# Substitutions in a minibinder against rat peptidoglycan recognition protein 1

The surface this binder covers on rat peptidoglycan recognition protein 1 has two parts: a helix with neighbouring loops that offers aromatic, aliphatic and polar side chains, and a loop with an exposed leucine, flanked by charged residues. Every structure and outcome here comes from computation, not experiment.

Target sequence: CCFVVPRSEWKALPSECSKGLKKPVRYVVISHTAGSFCSSPDSCEQQARNVQLYQMKQLGWCDVAYNFLIGEDGHVYEGRGWTIKGDHTGPIWNPMSIGITFMGDYSHRVPAKRALRAALNLLKCGVSEGFLRSNYEVKGHRDVQSTLSPGDQLYEIIQSWDHYRE

Starting design, 65 residues: QSKYRYKNRAEREEWQAQAREVVEEARRIKRRGNLRSVRLRRRFQVGGQEVEIEVELFGDVLFIF

This is the structural model for those sequences.
Amino acid sequence: CCFVVPRSEWKALPSECSKGLKKPVRYVVISHTAGSFCSSPDSCEQQARNVQLYQMKQLGWCDVAYNFLIGEDGHVYEGRGWTIKGDHTGPIWNPMSIGITFMGDYSHRVPAKRALRAALNLLKCGVSEGFLRSNYEVKGHRDVQSTLSPGDQLYEIIQSWDHYRE
Amino acid sequence: QSKYRYKNRAEREEWQAQAREVVEEARRIKRRGNLRSVRLRRRFQVGGQEVEIEVELFGDVLFIF
């Protein structure tokens, strides 16, 4: 459907995760990494690797936490993908949701229009391919867990999305 | 991932205000000390209950425990 940068292109370590999601998934959780931005394919590939390494090596997780990552370059990076349960929002929400993180800190900065468009196109593809319900609900990470994620600026924007539900 | 669960909107806002302060303090420490990482824990009262907020800045990532 829409293009997603595959794990091999950003040189992801092999996933060690095995628990799946039951399609169609009802929820989408939008987060940010609160870290560095990346505005080119090379830098965003490196940023995805950095996030994966931190989460696997320091936190002991089976793979990068998110189903998908989005860079300021306007590309979507494959994390765990559509079918594997994430580790982004705790034991209640992870098995019922697709976690999409924006790579950057959106507390005081609005995402690039191309990054927002990429997220929305990804969700349209998810519905078209049967991975998301047609009436899926978008949550901000802070709506469902004690966190500042996805940052005030991104949170303001996602509240205006047609599928947003608090 | 944080273990605290809000009871209501007022508690959520109170927790978030405290979390912002902890994150800002951690960022100042990291910058001032020119550190690669900072891990900071602080305790607050939120809704009459003591809550611990722990943050880690590690390279390009912020995590709240």

Initially, the binder's second and third strands lie against the first part, around target Tyr54. Its N-terminal loop and helix cover the second, around target Ser146 and Leu148. Residues below belong to the binder unless assigned to the target. Each variant is made from, and compared with, the best design so far.

## Variant 1

How does p.Trp15Phe + p.Phe63Asp compare with the start?

It ranks worse and is set aside. Trp15 originally rests against target Ser146 and Thr147, and Phe63 against target Leu59 and Trp61. Shrinking one ring and removing the other may cost packing, but the new complex is too uncertain to inspect.

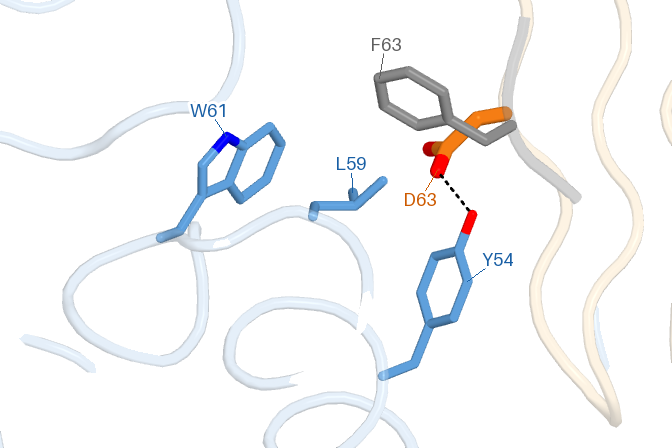
Position 63, p.Phe63Asp, with the old side chain gray, the new one orange, and target Tyr54, Leu59 and Trp61 blue. The close-ups each come from a single predicted structure, whose polar contacts are dashed; the text goes by what most predictions agree on, which may be fewer bonds.

## Variant 2

What follows from p.Tyr6Pro + p.Arg20Tyr + p.Gly59Asp?

The ranking hardly moves, so the start stays. Proline lacks the hydroxyl with which Tyr6 can hydrogen-bond to the backbone of target Thr147, and tyrosine cannot reproduce Arg20's salt bridge to target Asp152. Gly59 has no stable contact to lose. Without a reliable placement, the tie remains unexplained.

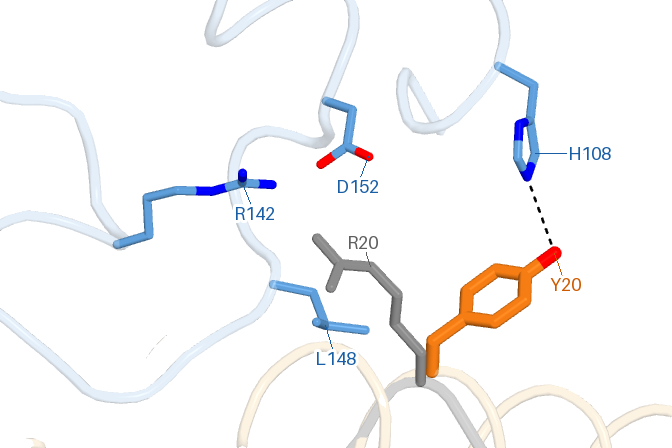
The substitution p.Arg20Tyr with target His108, Arg142, Leu148 and Asp152.

## Variant 3

How does p.Phe58His + p.Val61Phe + p.Phe63Arg fare?

It ranks far better and becomes the best design so far. Phe61 keeps valine's contacts with target Val51 and Tyr54 and also reaches target Asn50, so the larger ring plausibly covers this helix more fully. His58 retains target Tyr54 but loses target Gln58, while Arg63 retains target Leu59 but loses target Trp61. Arg27 and Glu56 also give up hydrogen bonds. No single substitution can take the credit.

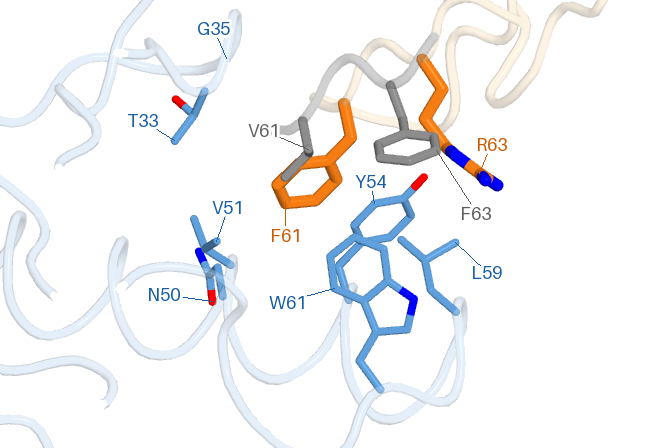
The substitutions p.Val61Phe + p.Phe63Arg with target Asn50, Val51, Tyr54, Leu59 and Trp61.

## Variant 4

What does p.Trp15Gln + p.Asp60Leu do?

The pair ranks far worse and is dropped. Leucine's side chain cannot replace Asp60's hydrogen bonds to target Ser36, and glutamine offers target Ser146 and Thr147 less surface than tryptophan. Either loss could matter, though no dependable structure emerges.

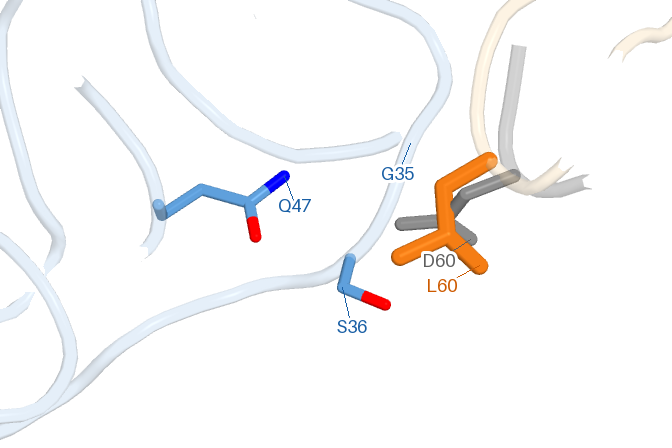
A view of p.Asp60Leu with target Gly35, Ser36 and Gln47.

## Variant 5

Where does p.Arg20Met + p.Phe61Tyr rank?

Worse, so variant 3 stands. Met20 still touches target Leu148 and avoids the like charge of target Arg142, but forfeits the salt bridge to target Asp152. Tyr61 preserves the ring's packing and adds a hydrogen bond to the backbone of target Asn50. Gln1 loses its bond to target Gln145. The polar losses may outweigh the gain.

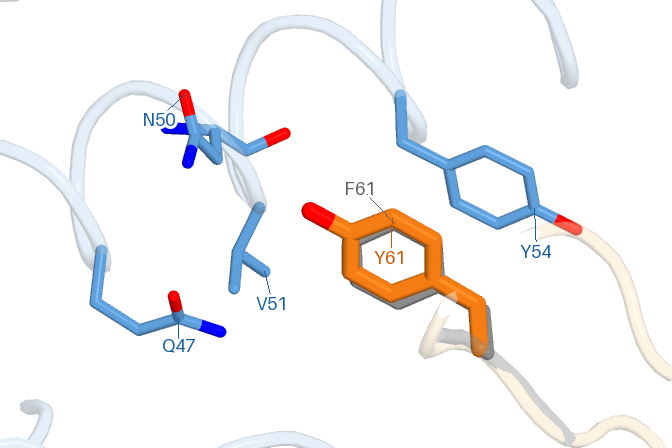
The substitution p.Phe61Tyr beside target Gln47, Asn50, Val51 and Tyr54.

## Variant 6

What is the effect of p.Glu56Val alone?

The design ranks better, and Val56 is carried forward. Glu56 only grazes target Tyr54, and valine makes no lasting contact. Elsewhere, Arg27 regains a hydrogen bond to the backbone of target Ala34, and Asp60 gains one to target Gln47. The benefit looks indirect: β-branched valine favors strands and may steady this one.

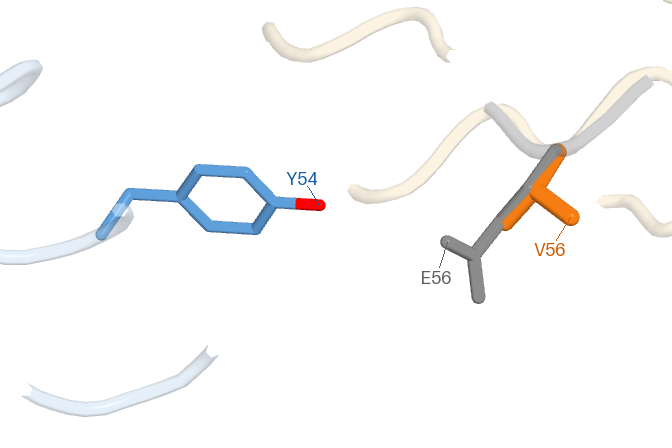
The substitution p.Glu56Val near target Tyr54.

## Variant 7

Does p.Tyr6Asn + p.Arg9Lys change the ranking?

It comes out about level and is not adopted. Asn6 replaces tyrosine's glancing contacts with a hydrogen bond to target Ser146. Lys9 loses arginine's salt bridge to target Glu166, and Arg12 loses its bridge to target Asp143. Gains and losses may cancel.

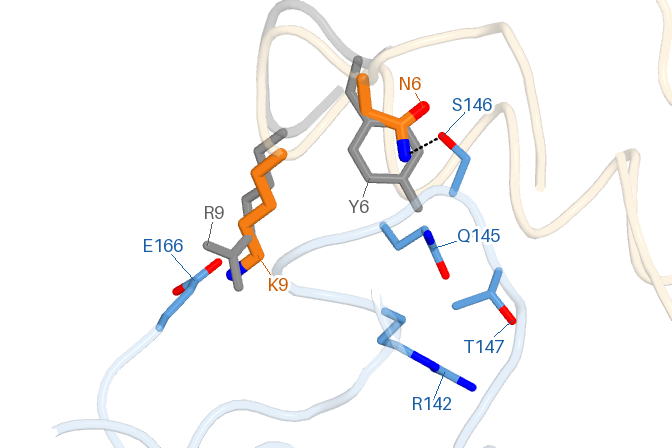
A view of p.Tyr6Asn + p.Arg9Lys with target Gln145, Ser146 and Glu166.

## Variant 8

What happens with p.Arg5Leu + p.Glu24Leu + p.Arg27Met?

This combination ranks worse and is discarded. Positions 5 and 24 make little or no contact before or after. Met27, however, loses arginine's salt bridge to target Asp105 and its hydrogen bond to the backbone of target Ala34, while Asp60 sheds contacts with target Gly35 and Ser36. Those losses are the likeliest cause.

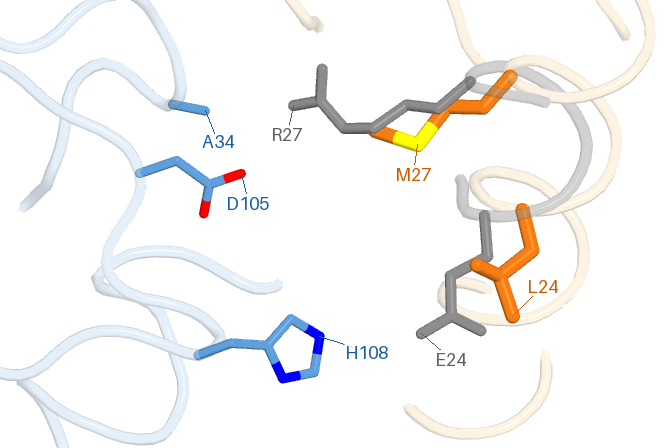
The substitutions p.Glu24Leu + p.Arg27Met with target Ala34, Asp105 and His108.

## Variant 9

How does p.Tyr6Arg + p.Gln16Leu + p.Arg63Asp compare?

It ranks worse, leaving variant 6 in place. Arg6 finds no steady partner, Leu16 touches target Leu148 as glutamine does, and Asp63 trades packing against target Leu59 for a hydrogen bond to target Tyr54. Tyr4 and Arg27 lose hydrogen bonds, which may contribute, but the three substitutions cannot be separated.

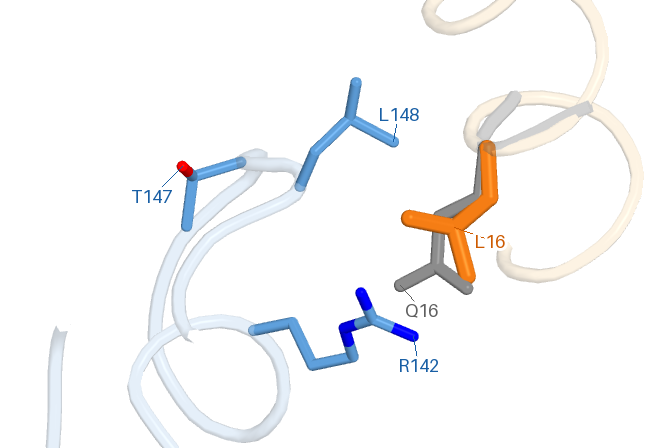
The substitution p.Gln16Leu beside target Arg142, Thr147 and Leu148.

## Variant 10

What comes of p.Gln16Leu + p.Asp60Gln?

The result ranks better, and both substitutions are kept. Gln60 maintains the hydrogen bonds to target Ser36 and Gln47, without aspartate's packing. Position 16 still meets target Leu148. Leucine is plausibly a better partner for that nonpolar side chain, although the contacts alone do not explain the gain.

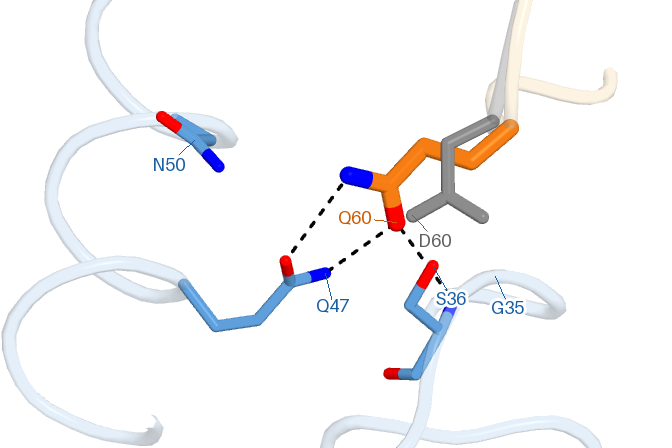
A view of p.Asp60Gln with target Gly35, Ser36, Gln47 and Asn50.

## Variant 11

Where does p.Gln1Met + p.Arg12Lys + p.Gln60Asp land?

It ranks slightly better and becomes the best design so far. Asp60 recovers its packing against target Gly35 and Ser36. Lys12 preserves arginine's salt bridges to target Asp143 and Glu166 and its hydrogen bond to target Tyr155, and touches target Arg142 without the close approach of like charges. Met1 gives up a marginal contact, while Tyr6 and Leu16 gain contacts. Several small effects may add up.

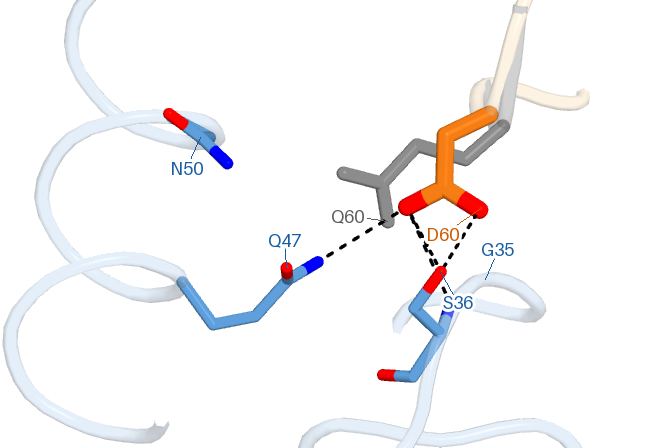
The substitution p.Gln60Asp with target Gly35, Ser36, Gln47 and Asn50.

## Variant 12

How does the design respond to p.Tyr6Pro + p.Leu16Val?

It ranks far worse, and neither is retained. Pro6 loses tyrosine's hydrogen bond to the backbone of target Gln145 and only brushes target Ser146. Val16 keeps leucine's partners, but Lys12 exchanges its salt bridge to target Asp143 for other contacts and loses target Arg142 and Tyr155. Since Pro6 appears in the tie of variant 2, the cost may depend on context or on the shorter valine.

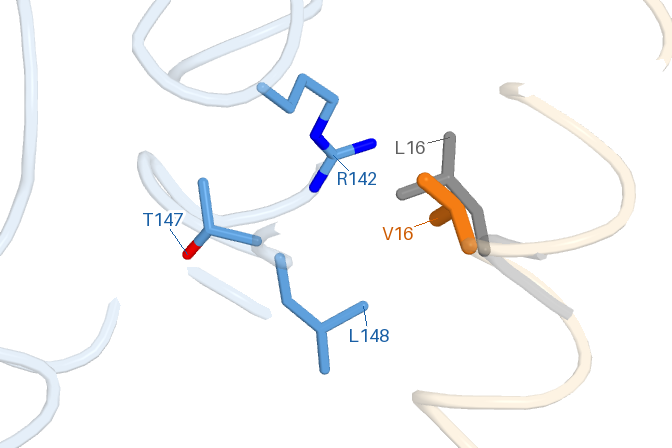
The substitution p.Leu16Val near target Arg142, Thr147 and Leu148.

## Variant 13

What about p.Leu16Phe + p.Arg20Val + p.Arg63Trp?

Together they rank far worse and are dropped. Phe16 keeps leucine's partners, and Trp63 shifts from target Leu59 to target Trp61. Val20 cannot pair with target Asp152, and the bridges from Arg9 to target Glu166 and Lys12 to target Asp143 also vanish. New packing apparently fails to compensate for these charge pairs.

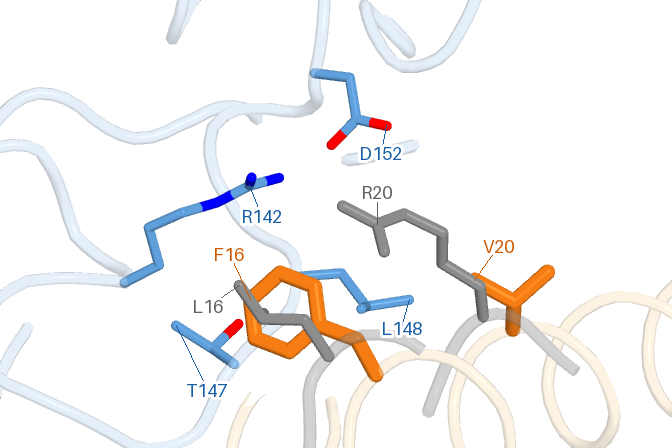
A view of p.Leu16Phe + p.Arg20Val with target Arg142, Leu148 and Asp152.

## Variant 14

How does p.Arg5Ser + p.Trp15Ile rank?

Far worse, so variant 11 stays. Arg5 had hydrogen-bonded to the backbone of target Val144, and Trp15 had covered target Ser146 and Thr147. As with both earlier replacements of Trp15, the binder cannot be placed reliably. This suggests that the broad indole matters, though it is never changed alone.

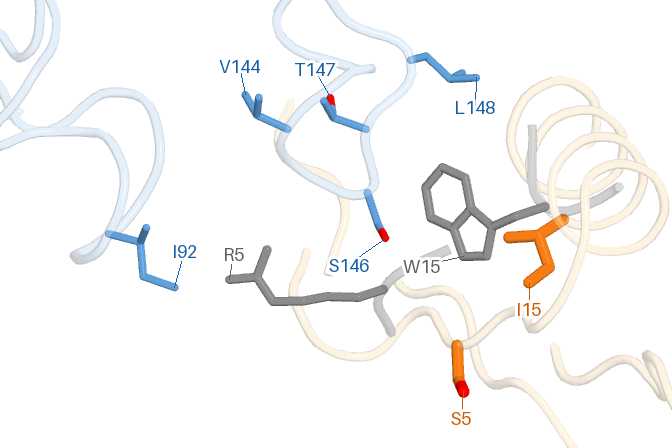
The substitutions p.Arg5Ser + p.Trp15Ile with target Val144, Ser146, Thr147 and Leu148.

## Variant 15

What results from p.Leu16Val + p.Arg20Tyr + p.Arg63Asp?

The variant ranks worse and is set aside. Val16 keeps the same neighbours. Tyr20 swaps the salt bridge to target Asp152 for packing and a hydrogen bond with target His108, and Asp63 again leaves target Leu59 to bond with target Tyr54. The new bonds may be worth less than the contacts they replace.

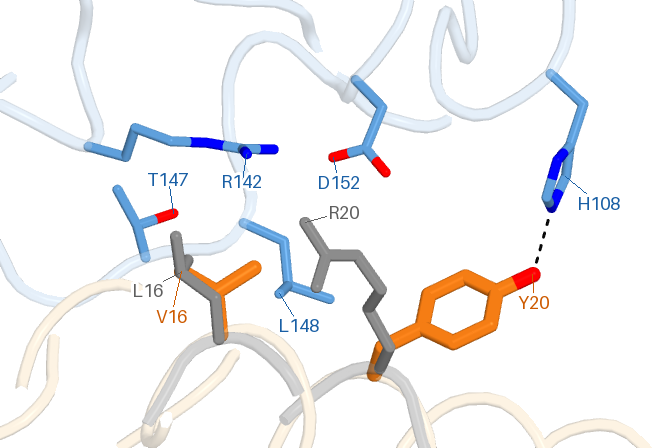
The substitutions p.Leu16Val + p.Arg20Tyr beside target His108, Arg142, Leu148 and Asp152.

## Variant 16

What does p.Arg9Phe + p.Lys12Tyr bring?

A far worse ranking, so neither is kept. The salt bridges to target Asp143 and Glu166 disappear, and the binder is modelled in a different orientation, with both new rings against the helix bearing target Tyr54. The original positive charges probably help set the binder's position.

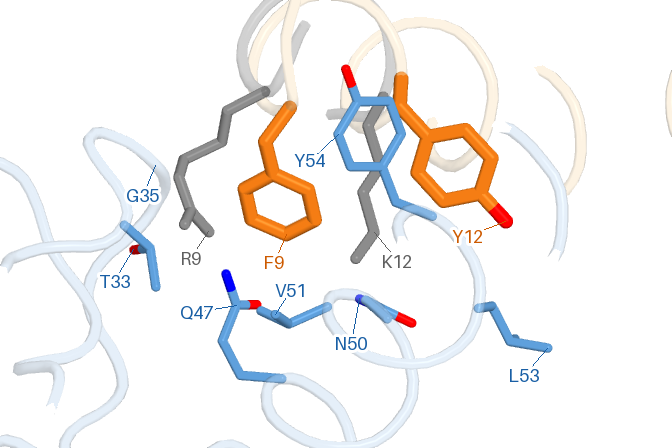
The substitutions p.Arg9Phe + p.Lys12Tyr, with the old binder laid onto the new pose, near target Asn50, Val51, Leu53 and Tyr54.

## Variant 17

How does p.Leu16Ala + p.His58Phe turn out?

It ranks far worse and is discarded. Phe58 adds contact with target Gln58, but Ala16 loses target Arg142 and scarcely reaches target Leu148. Tyr6 also loses its hold on target Gln145 and Ser146. A methyl group seems too small here, although Phe58 may share the blame.

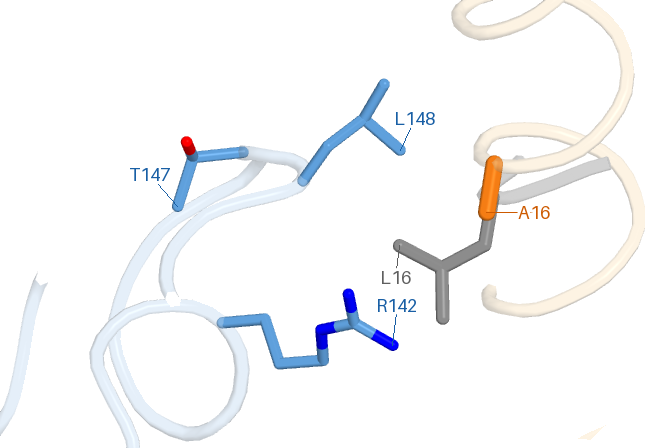
A view of p.Leu16Ala with target Arg142, Thr147 and Leu148.

## Variant 18

Where does p.Tyr6Arg + p.Glu52Arg + p.His58Phe stand?

It ranks worse and is not adopted. Arg6 loses tyrosine's contacts with target Gln145 and Ser146, position 52 stays off the interface, and Phe58 again reaches target Gln58. Lys12 loses interactions with target Arg142, Asp143 and Tyr155, so disruption around positions 6 and 12 may be responsible.

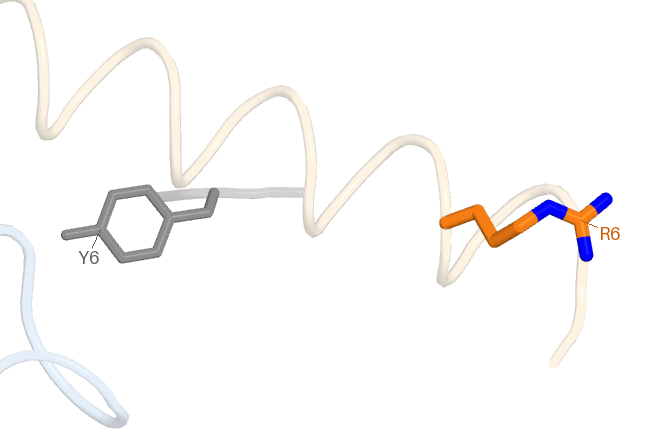
The substitution p.Tyr6Arg, with the old binder laid onto the new pose and no target residue close enough to draw.

## What the target wants from a binder

Variant 11 is the overall best. It ranks far better than the start, and its interface is predicted with confidence. It carries p.Gln1Met + p.Arg12Lys + p.Gln16Leu + p.Glu56Val + p.Phe58His + p.Val61Phe + p.Phe63Arg.

Final sequence: MSKYRYKNRAEKEEWLAQAREVVEEARRIKRRGNLRSVRLRRRFQVGGQEVEIEVVLHGDFLRIF

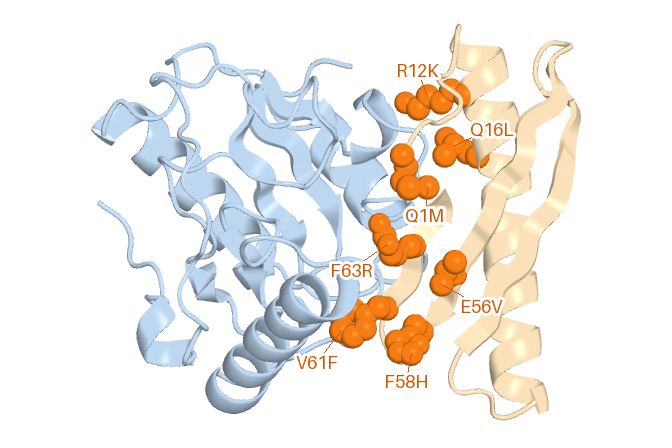
The whole final complex, with the target pale blue, the binder pale orange and side chains that differ from the start as orange spheres.

Most substitutions come in groups, so individual preferences are inferences. Against the target loop from Ser146 to Leu148, the predictions favor a broad tryptophan at 15 and a leucine-sized nonpolar residue at 16, with Tyr6 alongside. Around these, they favor positive side chains facing target acids: position 9 with Glu166, 12 with Asp143 and Glu166, 20 with Asp152, and 27 with Asp105.

On the other part of the surface, they favor phenylalanine at 61 together with His58 and Arg63, a hydrogen-bonding aspartate or glutamine at 60 beside target Ser36, and valine over glutamate at 56. They argue against shrinking residues 15 or 16, placing leucine at 60 or aspartate at 63, and exchanging the helix's salt bridges for nonpolar or aromatic bulk.